# Nanobody variants against an Elizabethkingia meningoseptica plasmid stabilization system protein

Target, the plasmid stabilization system protein from Elizabethkingia meningoseptica: MAFKVVISRNAETEISIAYDYYARFSKSAVMSFRKQLIYSYKKIQQNPFFEIRYLDIRALPIRKYPYILFFRVNELTKTVYILSVFCTHQNPEKYP

Starting nanobody (VHH), numbered sequentially along the chain: EVQLVESGGGLVQPGGSLRLSCAASGFLFRIYAMSWVRQAPGKGLEWVATIGDLSGQKYYVDSVKGRFTISRDNAKKSLYLQMNSLRAEDTAVYYCARVSLGAENLASVDYLDHRGQGTLVTVSS

A model of the two together, with the target as the first chain:
């Protein structure tokens, strides 16, 4: 049975910022980012037991984009809590 | 915390129009696909329409294509359903629903993680 994915308010905000960032380049860029984000959610839902980075927090890099999903797993409730969609590179104020 | 509140239902004659509204709070509205679903008396839940988070891509069940229009206003955190050319078979309680971020099928009731209390639409002479 797949895990339920719940997204924190912090992660929601980070997704929104990323959407705005990629939309500055093109509609296709933001849609491509979204596609990779959804792919990562699916991987986590199917098997959330990626390498632990700190205490009980796990990480999964998003393919093709400089973002990492940080999340916590509750095995008893079969729930994944997405804590952050973290950008590994500086950004939006530096682009035209 | 997630709240979805529908309004705009009522009694209307066949061929008439109604506009349903849904006010959303407790989550970042713009990043979620949103759906309208309905339940006719004594029947199961039926998916009606979905609007996407990015491109605003719109999906409709075949029975409402050309008659219903889904729309959203991210600034007002609101979802809408314009229903034209209403028919008796459109009589139902209409629910605003949030689509799970991992959803694979946007034309389904299976990926809805929150739903409002609904608004009744009655189409009758």
């Amino acid at each position: 049975m797949a895990f339920k994915v719940v997204i924190s308010r912090n992660a929601e905000t980070e997704i929104s910022i990323a959407y705005d960032y990629y939309a500055r380049f093109s509609k296709s860029a933001v849609m491509s980012f979204r596609k990779q984000l959804i792919y990562s959610y699916k991987k986590i839902q199917q098997n959330p037991f990626f390498e632990i980075r700190y205490l009980d927090i796990r990480a999964l890099p998003i393919r093709k984009y400089p973002y990492i999903l940080f999340f916590r797993v509750n095995e008893l409730t079969k729930t994944v809590y997405i804590l952050s969609v973290f950008c590994t590179h500086q950004n939006p104020e530096k682009y035209p | 915390e997630v709240q979805l509140v529908e309004s705009g239902g009522g009694l209307v004659q066949p061929g008439g129009s109604l506009r349903l509204s849904c006010a959303a709070s407790g989550f970042l509205f713009r990043i979620y696909a949103m759906s309208w679903v309905r339940q006719a008396p004594g029947k199961g839940l039926e998916w009606v329409a979905t609007i996407g988070d990015l491109s605003g891509q719109k999906y409709y069940v075949d029975s409402v294509k050309g008659r219903f229009t889904i729309s959203r206003d991210n600034a007002k955190k609101s979802l809408y359903l314009q229903m034209n050319s209403l028919r008796a078979e459109d009589t139902a309680v209409y629910y605003c629903a949030r689509v799970s971020l991992g959803a694979e099928n946007l034309a389904s009731v299976d990926y809805l993680d929150h739903r409002g209390q609904g608004t009744l639409v009655t189409v009758s002479s």

All structures and binding outcomes described here are computed predictions, and none comes from an experiment.

## CDR2 and target R34

Round 1 makes the edit D53S in CDR2 of the starting design, where the aspartate forms a hydrogen bond to target Y19 and a salt bridge with target R34. The variant ranks far lower than the start, which remains the incumbent. No reliable binding pose is predicted. Serine is shorter than aspartate and uncharged, so it probably cannot hold both partners.

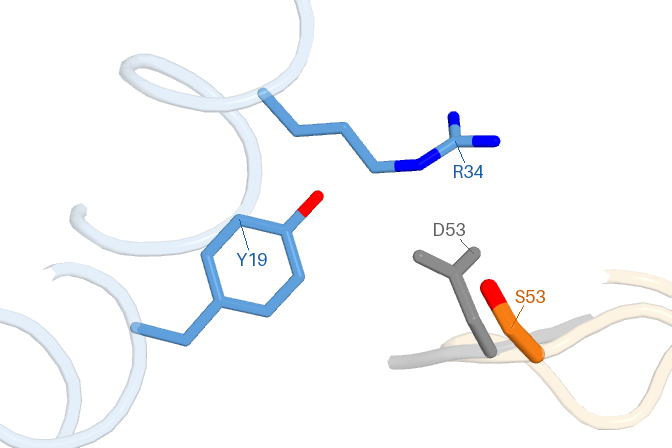
Binder edit D53S beside target Y19 and R34, with the old side chain in gray, the new one in orange and target residues in blue. The close-ups each come from a single predicted structure, whose polar contacts are dashed; some don't hold up in repeat predictions, and the text doesn't count them.

Round 2 combines G52S and G56D, replacing two CDR2 glycines that have no consistent contact with the target. The pair ranks higher, and both edits pass into the incumbent. Binder D56 lies against target M31 and forms a second salt bridge to R34, while S52 only grazes that arginine. Binder D53 keeps its salt bridge but loses its packing against R34, and binder R30 loses a hydrogen bond to the backbone of target S16. The added charge pair is a plausible source of the gain, although neither edit is tested alone.

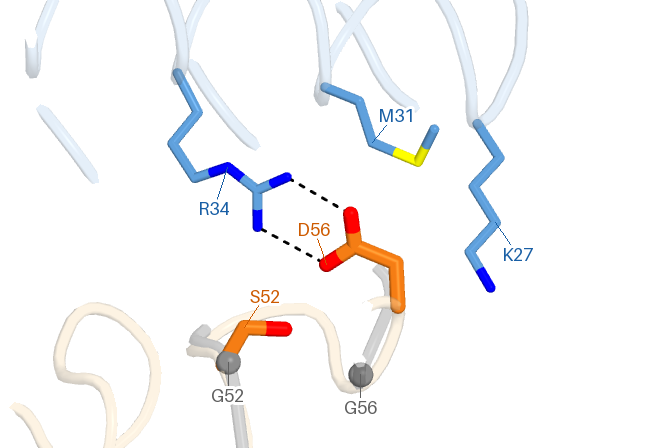
Binder edits G52S and G56D with target K27, M31 and R34.

## The three loops, from target Y41 to E12

Round 3 introduces L101R in CDR3, where the leucine rests against target I7 and Y41. This design ranks higher and becomes the incumbent. The arginine keeps both contacts and adds a hydrogen bond to Y41, and the backbone of binder G102 gains one to target Q45. The site seems to suit a longer side chain that offers a polar group as well as a hydrocarbon surface.

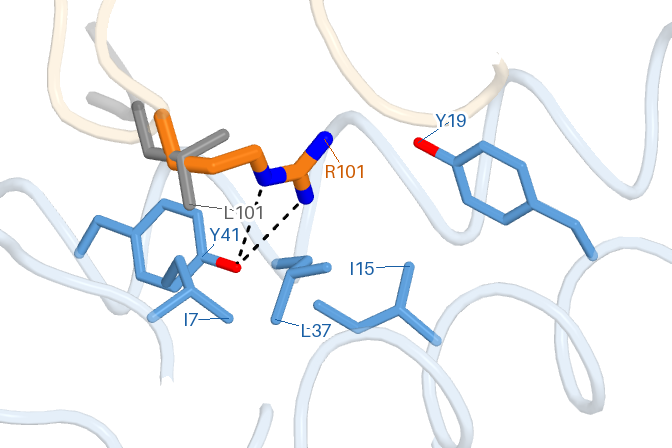
Binder edit L101R among target I7, I15, Y19, L37 and Y41.

In round 4, I31K replaces a CDR1 isoleucine nestled among target E12, I15, S16 and Y19. The result ranks far below the incumbent, and the complex cannot be modelled with confidence. Those four residues line one face of a helix. A compact hydrophobic side chain probably fits there better than lysine, whose charge would be costly to bury.

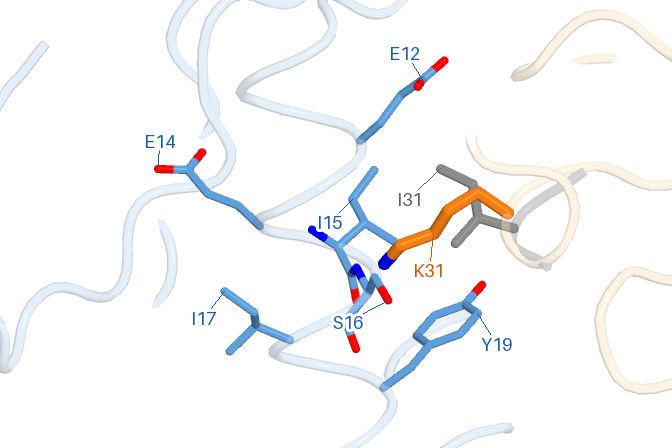
Binder edit I31K against target E12, I15, S16 and Y19.

Round 5 pairs R30S in CDR1 with D53Q in CDR2. Binder R30 hydrogen-bonds to target S16 and forms a salt bridge with D20, while binder D53 engages target Y19 and R34. Together the edits rank far lower, leaving no dependable pose. Removing two complementary charges is the likely cause, but the cost cannot be divided between them.

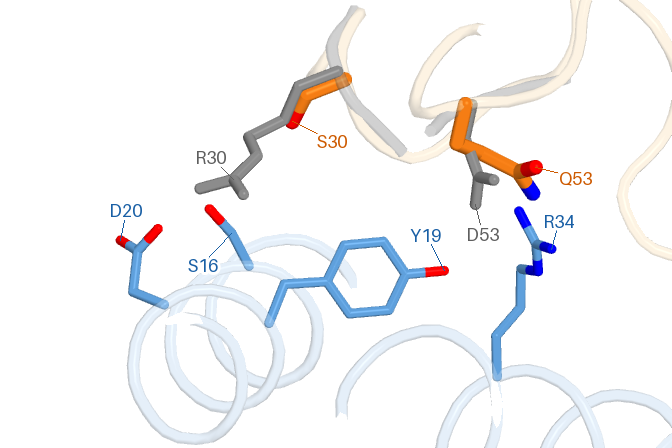
Binder edits R30S and D53Q with target S16, Y19, D20 and R34.

Round 6 tests L28I in CDR1. The leucine touches target E12 and S16, and its backbone hydrogen-bonds to E12. Isoleucine ranks higher and is carried forward. It retains both interactions with E12 and gives up the S16 contact, while binder R30 regains its hydrogen bond to the S16 backbone. Branching at the beta carbon may settle the loop in a favorable shape, though the contacts offer only limited evidence.

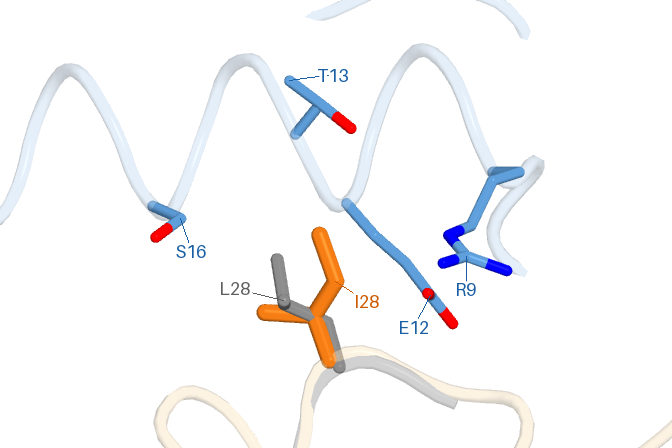
Binder edit L28I near target R9, E12, T13 and S16.

## The helical surface around target Y19 and the CDR3 flank

Round 7 joins I31H to the reversion R101L. Binder I31 sits on the target helix from E12 to Y19. In the incumbent, binder R101 lies along target I7 and Y41 and hydrogen-bonds to both Y19 and Y41. The variant ranks far lower, and its placement on the target is uncertain. The reversion undoes an earlier gain, and a flat, polar histidine probably fits the isoleucine's site poorly.

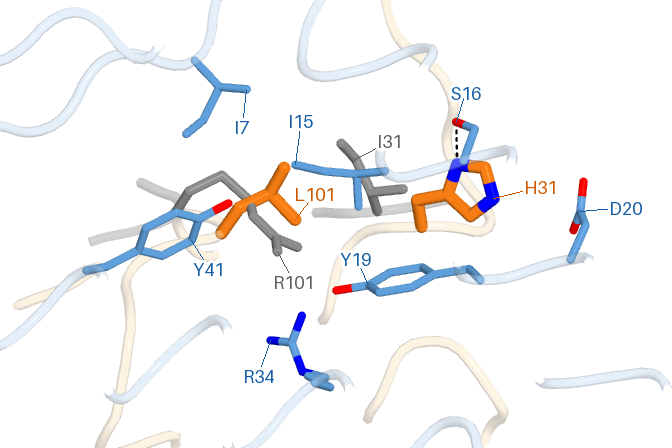
Binder edits I31H and R101L with target I7, I15, S16, Y19 and Y41.

Round 8 makes I31N and R101L, again replacing the isoleucine on the helix face and the arginine that reaches both target tyrosines. This combination also ranks far lower. Binder N31 hydrogen-bonds to the backbone of target E12 but keeps only I15 of the four packing partners. Binder L101 still touches target I7 and Y41, without the hydrogen bonds. Binder R30 and D53 no longer lie against target Y19, and the bond from binder G102 to target Q45 disappears. One new polar contact apparently cannot offset these losses, to which both edits may contribute.

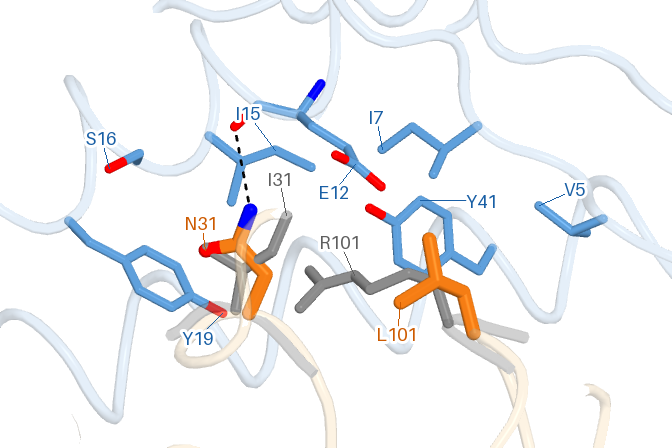
Binder edits I31N and R101L with target I7, E12, I15, Y19 and Y41.

The edits in round 9 are L54A and G102L. In CDR2, L54 contacts target Y19, V30, M31 and R34, and in CDR3 the G102 backbone bonds to target Q45. The design falls far below the incumbent in rank and has no trustworthy pose. Alanine would leave much of a hydrophobic patch uncovered, while leucine in place of glycine could crowd or reshape CDR3. Either effect might be responsible.

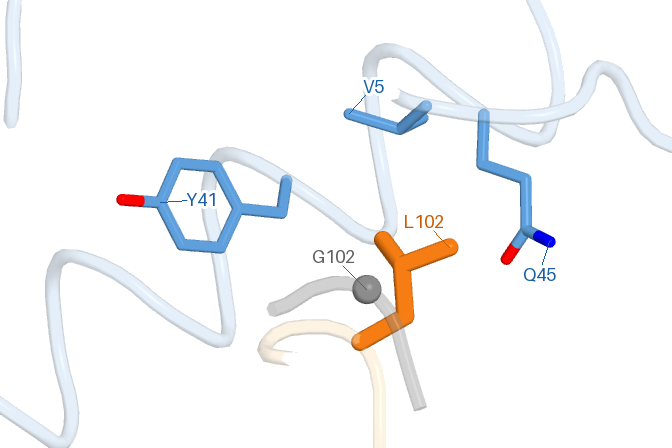
Binder edit G102L near target V5, Y41 and Q45.

Round 10 makes the single edit R30D. The arginine lies against target S16 and Y19, hydrogen-bonds to the side chain and backbone of S16, and pairs with D20. Aspartate ranks far lower, with no well-defined complex predicted. It is probably too short to span these contacts, and it would bring a negative charge close to target D20.

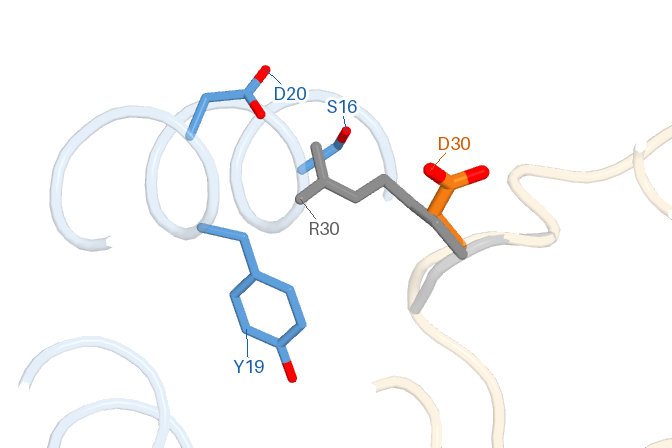
Binder edit R30D beside target S16, Y19 and D20.

Round 11 combines I31Y, at the position cradled by target E12, I15, S16 and Y19, with Q57E, at a CDR2 position that only brushes target R34. The pair ranks far lower and yields no reliable set of contacts. Tyrosine may be too bulky for the site. Position 31 is the likelier cause given its close packing, but an effect of Q57E cannot be excluded.

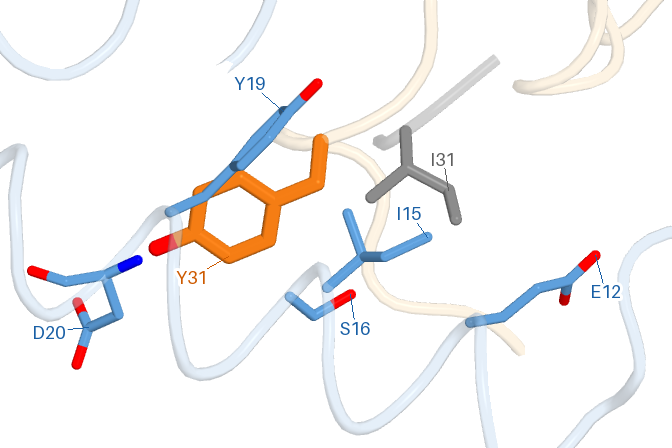
Binder edit I31Y against target E12, I15, S16, Y19 and D20.

## Contacts around target E12, Y41 and M31

Round 12 introduces Y32R in CDR1, where the tyrosine rests on target E12 and hydrogen-bonds to it. The edit ranks far lower. Arginine forms a salt bridge with E12, but the ring's packing is gone, as is the backbone hydrogen bond from binder I28 to E12. Other contacts shift too: binder I28 gains target S16, binder R30 loses target Y19, and binder L54 loses target R34 while gaining a backbone bond to K27. The charge pair appears to come at the expense of how the loops are seated.

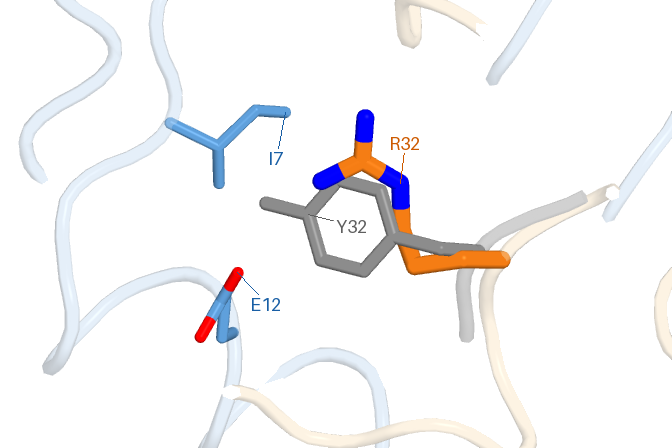
Binder edit Y32R with target I7 and E12.

In round 13, R101W replaces the arginine that contacts target I7 and hydrogen-bonds to Y19 and Y41. The two designs rank about level, so the incumbent stays. Tryptophan covers target I7, I15, L37 and Y41 and makes a backbone hydrogen bond with Y41. Binder E104 gains contact with target K42, while binder G102 loses its bond to Q45. Broader hydrophobic packing plausibly compensates for the lost polar contacts.

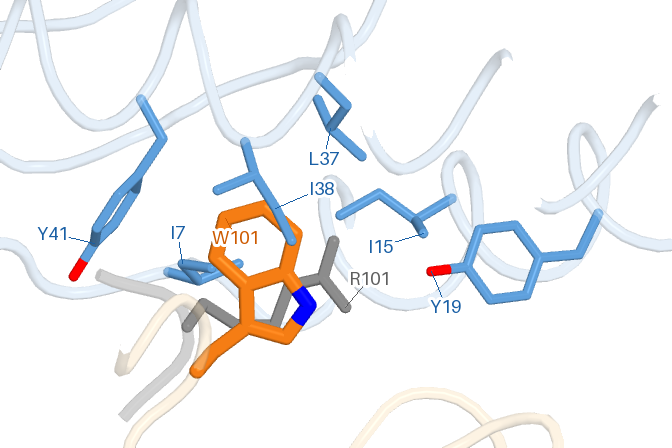
Binder edit R101W among target I7, I15, Y19, L37 and Y41.

Round 14 tests D56P in CDR2, where the aspartate touches target M31 and forms a salt bridge with R34. Proline ranks lower. It makes no lasting contact with the target. Although binder D53 now leans on R34, both it and binder R30 lose their packing against target Y19, and binder G102 loses its bond to target Q45. This supports a useful role for the aspartate, though proline may also distort the loop.

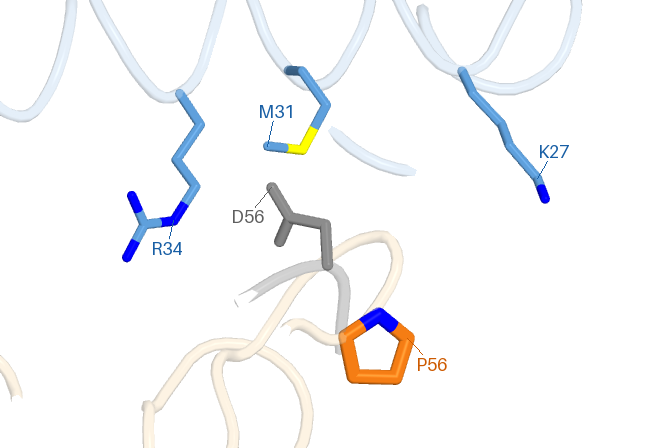
Binder edit D56P near target K27, M31 and R34.

Round 15 applies I28T and Y32F to two CDR1 residues that both touch target E12 and hydrogen-bond to it, I28 through its backbone. The ranking is essentially unchanged, and neither edit is kept. Threonine preserves the isoleucine's contacts and adds a side-chain hydrogen bond to E12, whereas phenylalanine keeps the ring contact without the tyrosine's bond. Beta branching and an aromatic ring may be what matter here, or one hydrogen bond may simply replace the other.

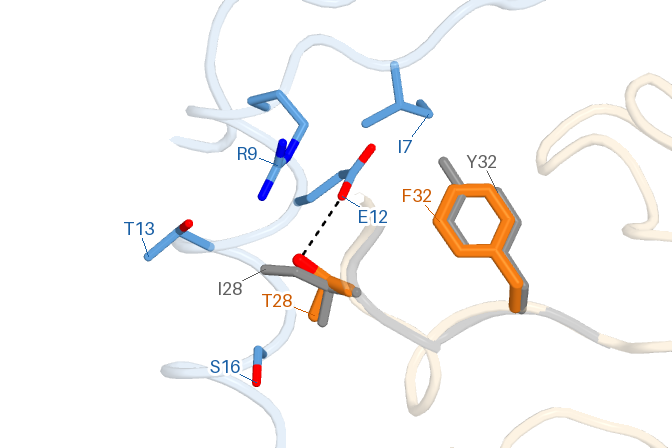
Binder edits I28T and Y32F with target I7, R9, E12, T13 and S16.

Round 16 makes R101K, exchanging the arginine that engages target I7, Y19 and Y41 for another long, basic residue. Lysine ranks on a par with the incumbent, which is retained. It lies against target V5, I7 and Y41 without hydrogen-bonding to either tyrosine. Those particular bonds therefore seem dispensable, and reach across this surface may count for more.

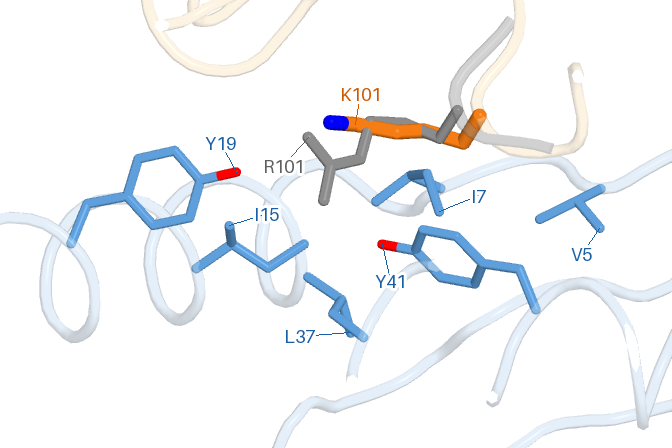
Binder edit R101K among target V5, I7, Y19 and Y41.

Round 17 combines L54Q and D56Y in CDR2. The leucine sits among target Y19, V30, M31 and R34, and the aspartate contacts M31 and pairs with R34. This variant ranks far lower, and no convincing pose emerges. A polar amide on a largely hydrophobic patch and a bulky ring in place of a salt bridge could each be damaging, and the round does not separate them.

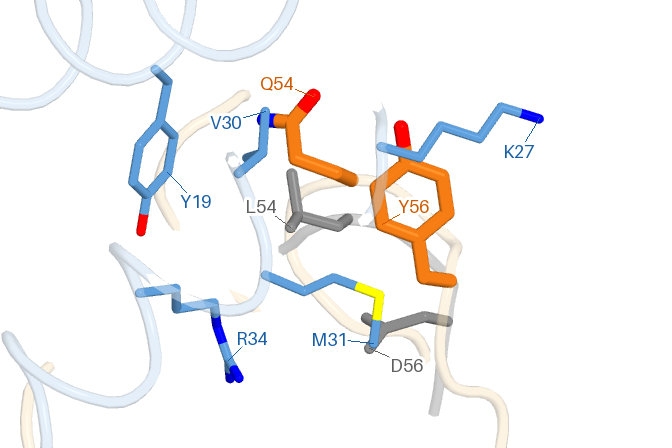
Binder edits L54Q and D56Y with target Y19, K27, V30, M31 and R34.

## The interface as a whole

The best design is the incumbent from round 6, which carries L28I, G52S, G56D and L101R. It ranks far higher than the start, and its interface is predicted with confidence.

Its sequence is: EVQLVESGGGLVQPGGSLRLSCAASGFIFRIYAMSWVRQAPGKGLEWVATISDLSDQKYYVDSVKGRFTISRDNAKKSLYLQMNSLRAEDTAVYYCARVSRGAENLASVDYLDHRGQGTLVTVSS

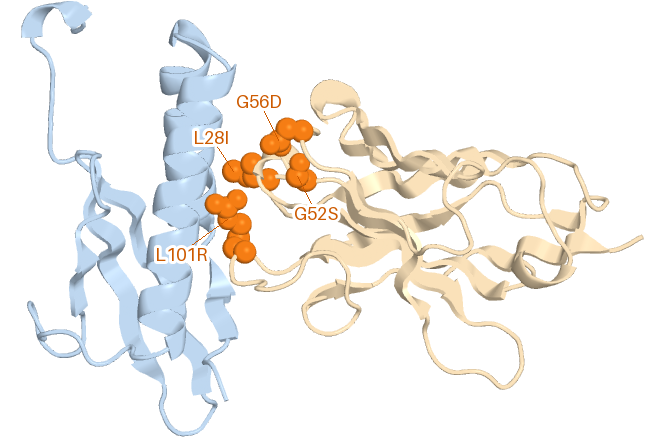
The whole final complex, with the target in pale blue, the binder in pale orange and the side chains that differ from the start as orange spheres.

The predictions favor a binder with two aliphatic anchors around target Y19: isoleucine at position 31, facing target E12, I15 and S16, and leucine at position 54, facing target V30, M31 and R34. Complementary charges flank them, with binder R30 meeting target D20 and binder D53 and D56 meeting target R34. The support for L54 comes from its contacts and from paired edits, and the contribution of binder S52 is unresolved.

Near target E12, the favored binder residues are a beta-branched one at position 28 and an aromatic one at position 32. Over target I7 and Y41, binder position 101 is more permissive: arginine, lysine and tryptophan rank alike, and arginine ranks above the shorter leucine. Glycine is the safer choice at binder position 102, whose backbone can reach target Q45.

For predicted binding, the changes to avoid are charged, polar or bulky replacements at position 31, small or polar ones at 54, loss or reversal of the charges at 30, 53 and 56, and arginine in place of the ring at 32. A new salt bridge or hydrogen bond appears most useful when the surrounding packing is largely preserved.